# Side-chain replacements in a minibinder against ribosomal protein uS7c

Target, small ribosomal subunit protein uS7c: MSRRGTAKKKTAKYDPLCRSRLVNMLVNRMMKHGKKSLAYQIFYRAGIDIKQKTEKNPISVLRRAIIRVTPKVVVKTRRKKGKKGKTYKVPIEIKLPQGILLAIRWLLGASRKRSGTNMASQLSSELIDAASKKRGKAIRKKEETHRMAEASRTFAHFR

Starting minibinder, 64 residues: SRKYTEDELTEMLSGAMIAALAAGQSGSDKEMDEEEKAILEFMMSDPGRAEQFYEWLNAPDDDQ

In silico complex, binder last:
């Protein structure tokens, strides 16, 4: 019956997504430059909304959304050496850090494109959909990218 | 590379999300600023860190 583990930390009490000092230090460092409190507020409010809608830990929802959207391969356009104007697409395996950053970018881009009253609500909806069996817009982007990469492999043999 | 705790991994993830939101929401029409880059470069600079992070992301939802 240990329901009081988080009552000691002020930031944990007021900030259900931030259970650590490192996130607060990063946010404070960003705010020292006067730039980023809106981003923190959006992320924080999205987390509260996720908790209210799913009753799950918002960090778990975020983890699942990111892993499901993380690509393993993308395509890049290459220029054939010595031939101006001729290009072709090549599948490129994505290293883990870059794949995760792409997933984050795709989730945020998909959130901005959703209809809704504010970015926090749009972000929470996209994350919930991406984490569940519902297919959010970011998952569609990942799947499209994977299909293009697969097609590129087939055409590589026609070079 | 050392093993990171769940709190540390949560901090990295939350920081990356906040940095990416700031790059897109602050009206900046340019590249991420130095601090946003530093957070993401910290995640990218050590393959062991990135691998632990990926395994943590891919782990089953626990505690449901």
């Amino acid at each position: 019956m240990s329901r009081r583990g988080t009552a000691k930390k002020k930031t944990a009490k007021y900030d259900p997504l931030c259970r650590s000092r490192l996130v607060n230090m990063l946010v404070n460092r960003m705010m020292k430059h006067g730039k980023k409190s809106l981003a923190y507020q959006i992320f924080y409010r999205a987390g509260i909304d996720i908790k209210q809608k799913t009753e799950k830990n918002p960090i778990s929802v975020l983890r699942r959304a990111i892993i499901r959207v993380t690509p393993k391969v993308v395509v890049k356009t290459r220029r054939k050496k010595g031939k101006k104007g001729k290009t072709y697409k090549v599948p490129i395996e994505i290293k883990l850090p870059q794949g995760i950053l792409l997933a984050i970018r795709w989730l945020l881009g998909a959130s901005r494109k959703r209809s809704g009253t504010n970015m926090a609500s749009q972000l929470s909806s996209e994350l919930i959909d991406a984490a569940s069996k519902k297919r959010g817009k970011a998952i569609r982007k990942k799947e499209e990218t994977h299909r293009m990469a697969e097609a590129s492999r087939t055409f590589a043999h026609f070079r | 590379s050392r093993k990171y705790t769940e709190d540390e991994l949560t901090e990295m993830l939350s920081g990356a999300m906040i940095a990416a939101l700031a790059a897109g929401q602050s009206g900046s029409d340019k590249e991420m600023d130095e601090e946003e880059k530093a957070i993401l470069e910290f995640m990218m600079s050590d393959p062991g860190r990135a691998e632990q992070f990926y395994e943590w992301l891919n782990a089953p939802d626990d505690d449901q």

The site was a largely helical surface where hydrophobic target residues, including F43, L62, I66, I100 and L108, lay among basic ones such as R29, K36 and R63. All three binder helices contacted it. Every structure and every shift in binding described here came from computation, not experiment.

Each mutant was made from, and compared with, the working design, meaning the best sequence up to that point. Residues belong to the binder unless marked as the target's.

## 1. M17A, D33R, D61A

M17 in helix 1 rested against target F43, L62 and I104, D33 in helix 2 formed a salt bridge with target K36, and loop residue D61 grazed target S60 and R63. Predicted binding was far weaker, and no reliable complex emerged. Lost hydrophobic bulk and repulsion between arginine and lysine could both have contributed.

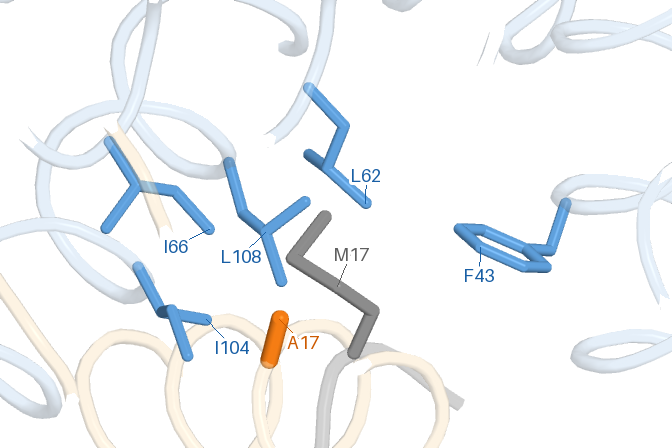
M17A overlaid on the earlier pose near target F43, L62 and I104, with the old side chain gray, the new one orange and target residues blue. The close-ups each come from a single predicted structure, whose polar contacts are dashed; the text counts only contacts that most of the models share.

## 2. E11R, A19T, L21K

In helix 1, E11 touched target S20 and hydrogen-bonded to the backbone of target L22, A19 had no lasting contact, and L21 met target A39, I42, F43 and L108. Predicted affinity fell sharply. The mutant could not be placed with confidence, plausibly because burying lysine in a nonpolar patch is costly.

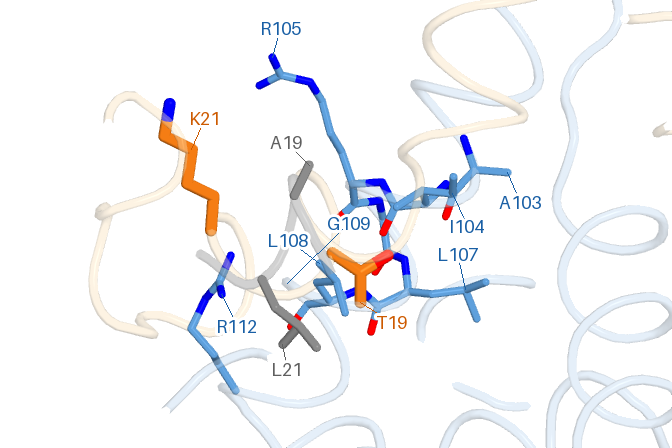
L21K and A19T superimposed on the earlier pose, with target I104, L108 and R112.

## 3. M17A, L21A, W56D

M17 and L21 shared target F43, while W56 in helix 3 lay against target I59 and R63. The mutant had much weaker predicted binding. Its position was uncertain, as might follow from removing three large hydrophobic side chains at once.

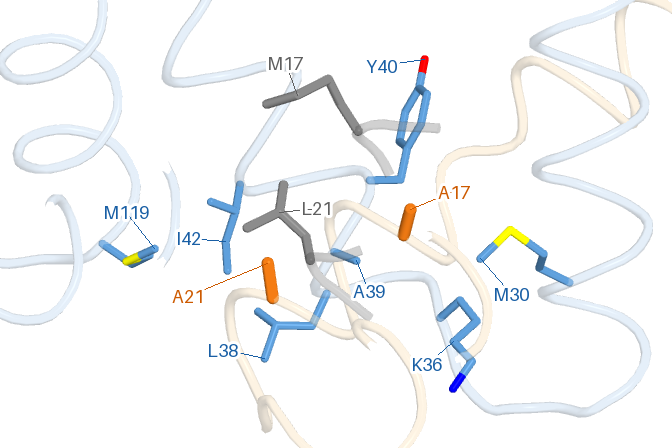
L21A and M17A on the earlier pose, with target M30, A39 and I42.

## 4. S14D, Q25A

In helix 1, S14 contacted target F43, and Q25 brushed target L38, I42 and R112. Predicted affinity fell. No dependable pose was obtained, although aspartate's short, strongly hydrated side chain may be a poor neighbour for an aromatic ring.

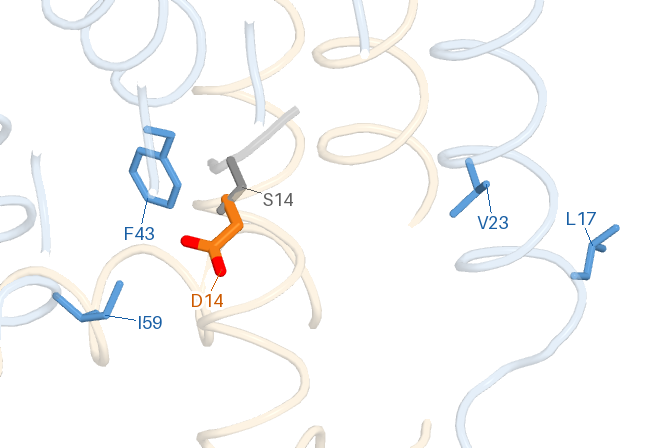
S14D with target V23, F43 and I59.

## 5. L40I, F53L

L40 in helix 2 only just reached target L101, and F53 in helix 3 sat on target I100. Predicted binding was stronger, and both replacements entered the working design. I40 now lay against target L101, L53 retained target I100, and M43 gained target P97. A closer hydrophobic fit was the likely reason, but the two replacements were not tested separately.

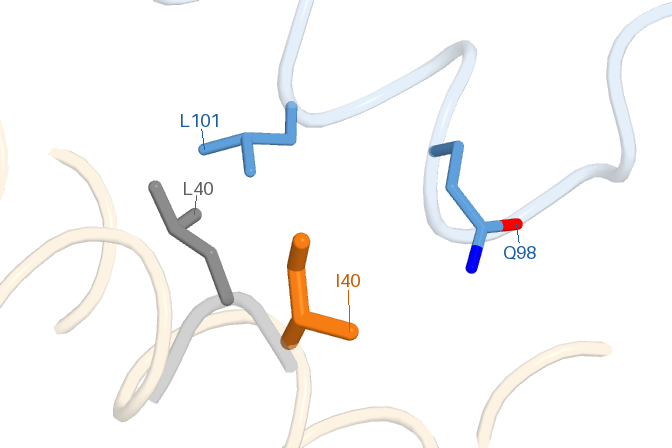
L40I beside target Q98 and L101.

## 6. L53Y, D63A

L53 touched target I100, and loop residue D63 hydrogen-bonded to target N57 and S60. A large fall in predicted affinity followed, with no well-defined complex. Phenylalanine and leucine had both been accommodated at position 53, so the tyrosine hydroxyl was one suspect and the loss of the loop's hydrogen bonds another.

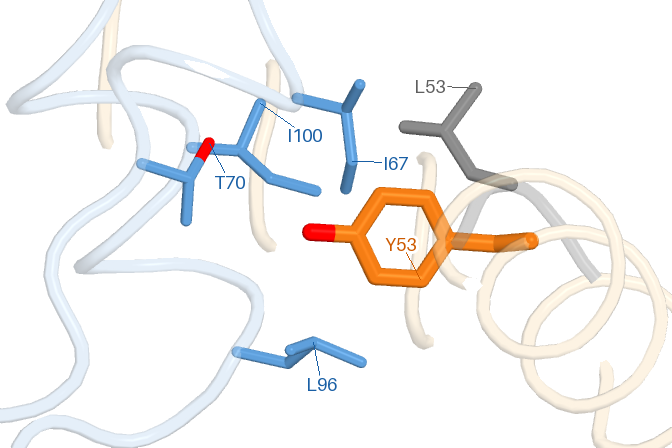
L53Y overlaid on the earlier pose, with target I67, L96 and I100.

## 7. E11K, S14D, A38S

E11 now lay against target R19 and S14 against target F43, while A38 in helix 2 skimmed target L26 and R29. Predicted binding weakened. K11 brought a positive charge close to target R19, D14 still met target F43, and S38 had no steady partner. Repulsion at position 11 and the cost of shielding aspartate from water were both plausible causes.

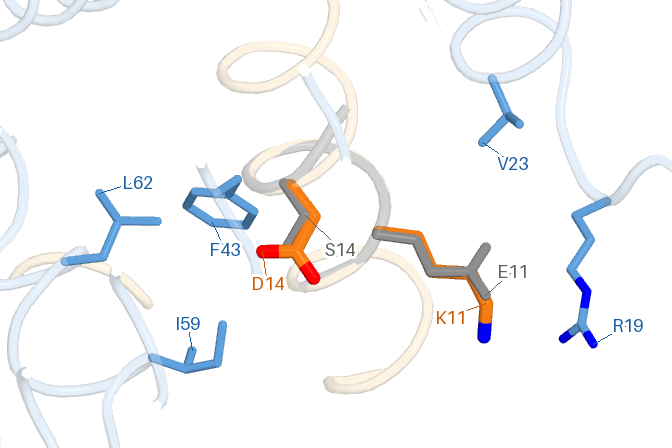
S14D and E11K with target R19, V23 and F43.

## 8. I18A, W56F

I18 in helix 1 covered target A39, Y40 and F43, and W56 spanned target I59 and R63. Predicted affinity fell steeply. A18 reached only target Y40, and F56 kept target R63 but lost target I59. L13 also parted from target L62 and I66, and L21 from target F43, suggesting that the smaller side chains loosened the surrounding interface.

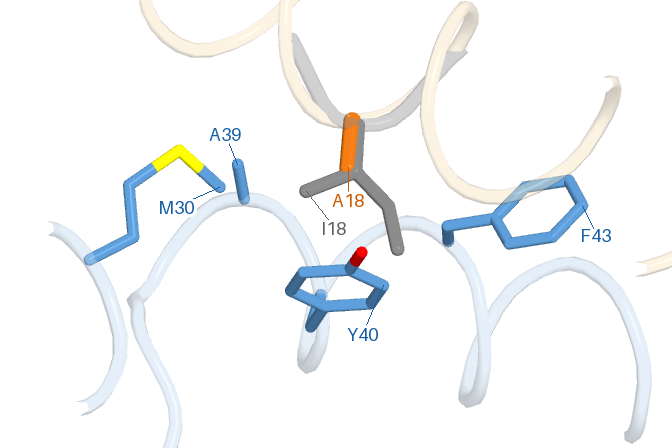
I18A with target A39, Y40 and F43.

## 9. T10L, W56F

T10 in helix 1 and W56 both touched target I59. This mutant's predicted binding was weaker. L10 kept that contact, whereas F56 again lost it. M17 exchanged target L62 for target L108, and L13 lost target L62 and I66. The recurring loss at L13 suggested that tryptophan's larger ring helped to seat helix 1.

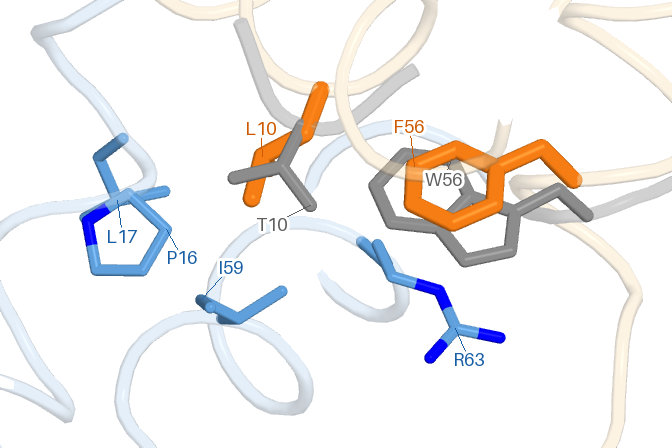
W56F and T10L with target I59 and R63.

## 10. E11Y, W56Q

E11 adjoined target R19, and W56 supplemented its side-chain contacts with a backbone hydrogen bond to target R63. Binding was predicted to be far weaker, and the binder's placement was unreliable. Glutamine could in principle keep a backbone bond, so the missing aromatic surface may have mattered more, alongside any effect of Y11.

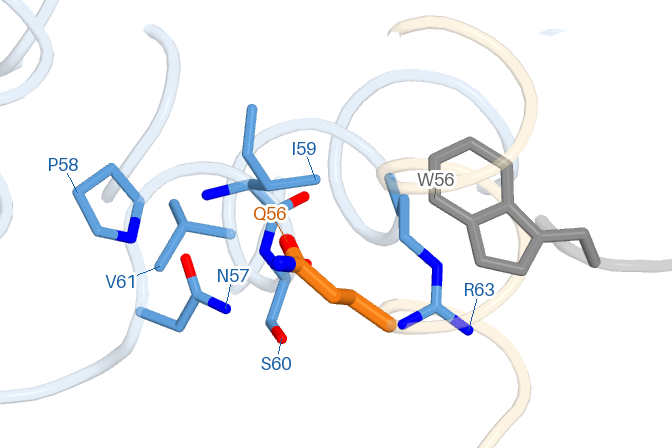
W56Q on the earlier pose, with target I59, S60 and R63.

## 11. A20R, W56R

A20 in helix 1 lightly touched target I104, L108 and R112, while W56 leaned on target I59 and R63. Predicted affinity fell a long way. No convincing pose resulted, perhaps because each new arginine would have faced a target arginine and hydrophobic neighbours.

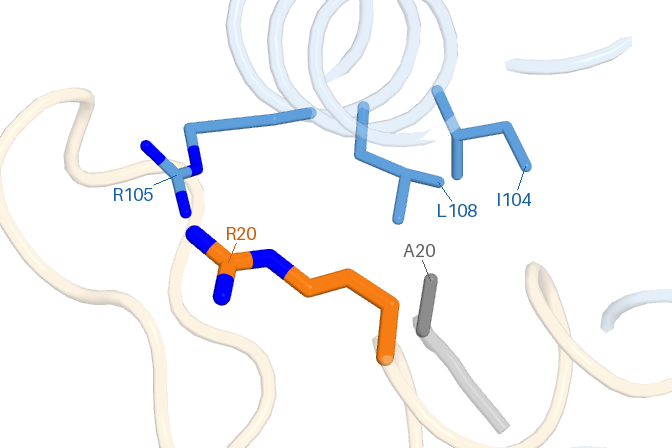
A20R with target I104, R105 and L108.

## 12. W56Y, L57Y

These helix 3 neighbours shared target R63, with L57 also reaching target I67 and I100. The pair gave much weaker predicted binding and left the complex ill defined. Tyrosine may have matched neither the breadth of tryptophan nor the compact, nonpolar shape of leucine.

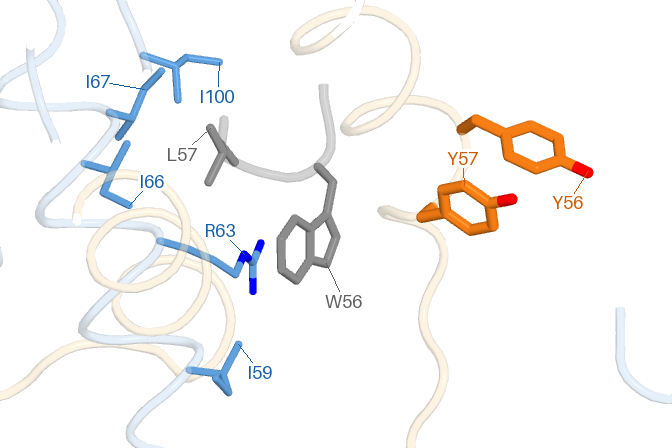
L57Y and W56Y superimposed on the earlier pose, with target I59, R63, I67 and I100.

## 13. L13Q, L21W, L57E

L13 contacted target L62, R63 and I66, L21 occupied the patch around target F43, and L57 met target R63, I67 and I100. Predicted affinity fell heavily, and no trustworthy arrangement was found. Two leucines in largely hydrophobic surroundings had become polar or charged, and tryptophan was possibly too large for the space left by the third.

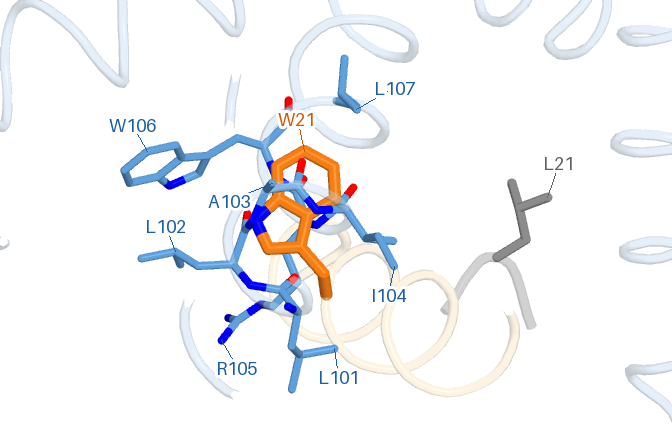
L21W on the earlier pose, with target L101, I104 and R105.

## 14. A16M, L21I

In helix 1, A16 grazed target I104, and L21 lay among target A39, I42, F43 and L108. Predicted affinity rose, and this mutant became the working design. I21 kept the same partners and M16 remained marginal, while I40 gained target P97 and L53 lost target I100. These small shifts did not clearly explain the gain.

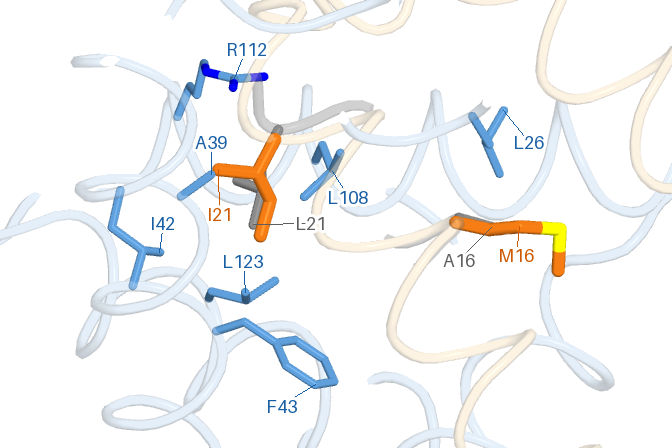
L21I and A16M with target A39, I42, F43 and L108.

## 15. I21L, R49K

I21 touched target A39, I42, F43 and L108, whereas R49 in helix 3 had no persistent target contact. Predicted binding became far weaker. The pose shifted and E36 lost target L101, yet L21 kept the same partners and K49 still had none. Because leucine had served in earlier working designs, the contacts left the size of the loss unexplained.

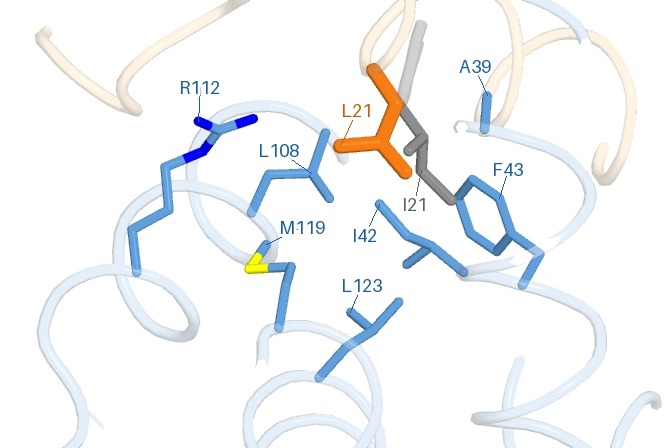
I21L with target A39, I42, F43 and L108.

## 16. S14K, Q25M

S14 met target F43, and Q25 made glancing contact with target R112. Predicted affinity was essentially unchanged, and the working design was retained. K14 reached target F43 and I59, perhaps through its long hydrocarbon stem, while M25 had no stable contact. A new salt bridge from E41 to target R29 may have offset the one lost between D61 and target R63.

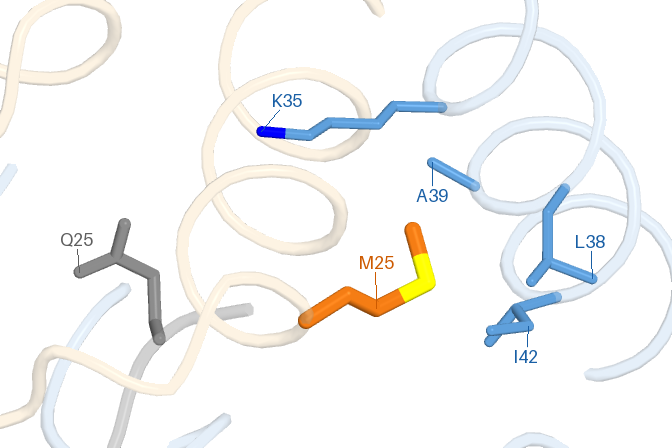
Q25M with target K35, L38 and I42, the old binder overlaid on the new pose.

## 17. I21L, E35A, M43L

I21 sat in the patch around target F43. In helix 2, E35 touched target M30, and M43 touched target P97 and I100. Predicted binding strengthened, and all three replacements were carried forward.

L21 traded target A39 for target L123, while A35 and L43 kept their predecessors' partners. E31 and E41 gained salt bridges to target K35 and R29, respectively, although M32 lost target L101 and L57 lost target I100. Given the opposite outcome of mutant 15, which also carried I21L, the benefit may have depended on helix 2, where alanine removed a charge from beside a target methionine.

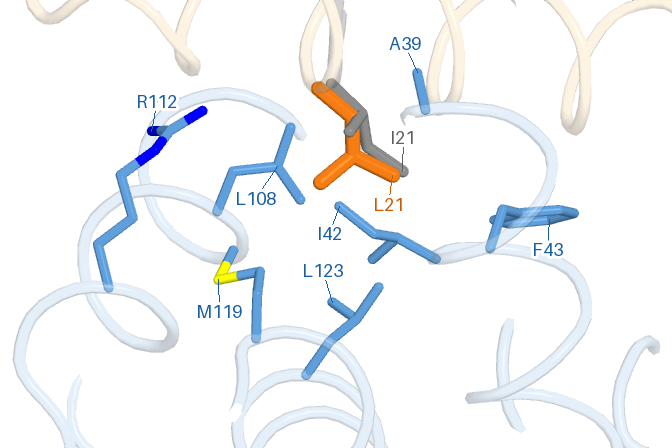
I21L with target I42, F43, L108 and L123.

## 18. L21Y, E36W

L21 contacted target I42, F43, L108 and L123, and E36 in helix 2 lay on target L101 while forming a salt bridge with target R105. Predicted affinity fell greatly. Y21 reached target A39 and M119 but lost target L123, and W36 kept both neighbours without the salt bridge. L57 regained target I100, but S14, A22 and Q25 lost target F43, K35 and L38, respectively. Tyrosine may have pushed helix 1 outward, compounding the loss of the charge pair.

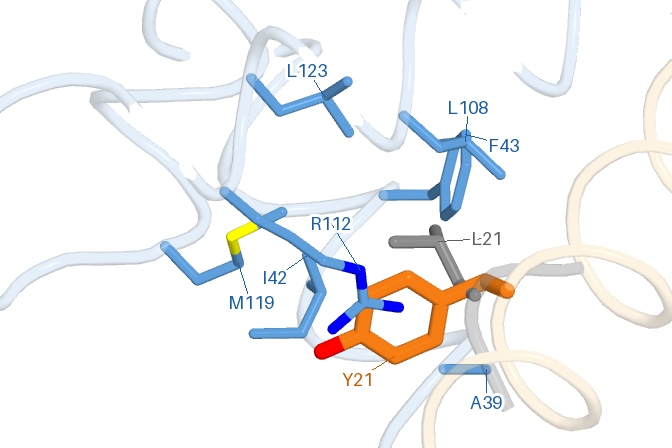
L21Y with target I42, F43, L108 and M119.

## The final design and what the target favors

Mutant 17 was the best design overall, with a confidently modelled interface and far stronger predicted binding than the start. It carried A16M, E35A, L40I, M43L and F53L, with position 21 back at leucine.

Final sequence: SRKYTEDELTEMLSGMMIAALAAGQSGSDKEMDEAEKAIIEFLMSDPGRAEQLYEWLNAPDDDQ

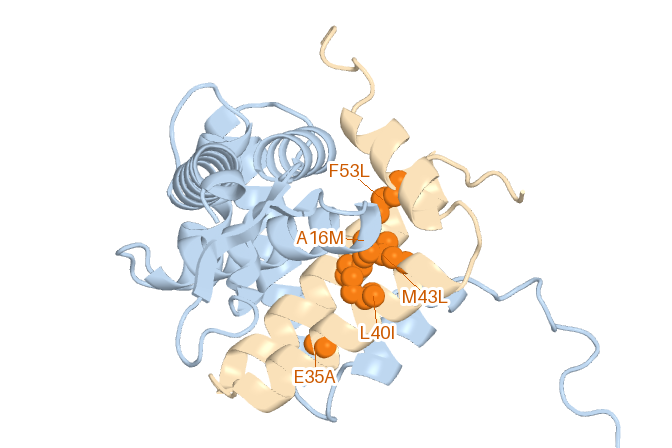
The final complex, with the target pale blue, the binder pale orange and side chains that differ from the start as orange spheres.

The predictions favored a hydrophobic face on helix 1, with L13, M17, I18 and L21 covering the surface around target F43, L62 and L108. Position 21 accepted leucine or isoleucine, depending on the accompanying replacements. On helix 3, they favored tryptophan at 56 across target I59 and R63, leucine at 57 against target I66 and I67, and leucine at 53 beside target I100. On helix 2, the preferred design placed alanine at 35 by target M30 and aliphatic residues at 40 and 43 around target P97. Acidic E31, E36, E41 and D61 completed the interface by pairing with target K35, R105, R29 and R63, respectively.

The predictions disfavored mutants with alanine at 17, 18 or 21, lysine or an aromatic ring at 21, polar or charged groups at 13, 53 or 57, or any tested substitute for W56. The same held for aspartate at 14 and for positive charges at 11, 20 or 33, near basic target residues. Because every mutant combined several replacements, these preferences remain inferences, best supported where a pattern recurred.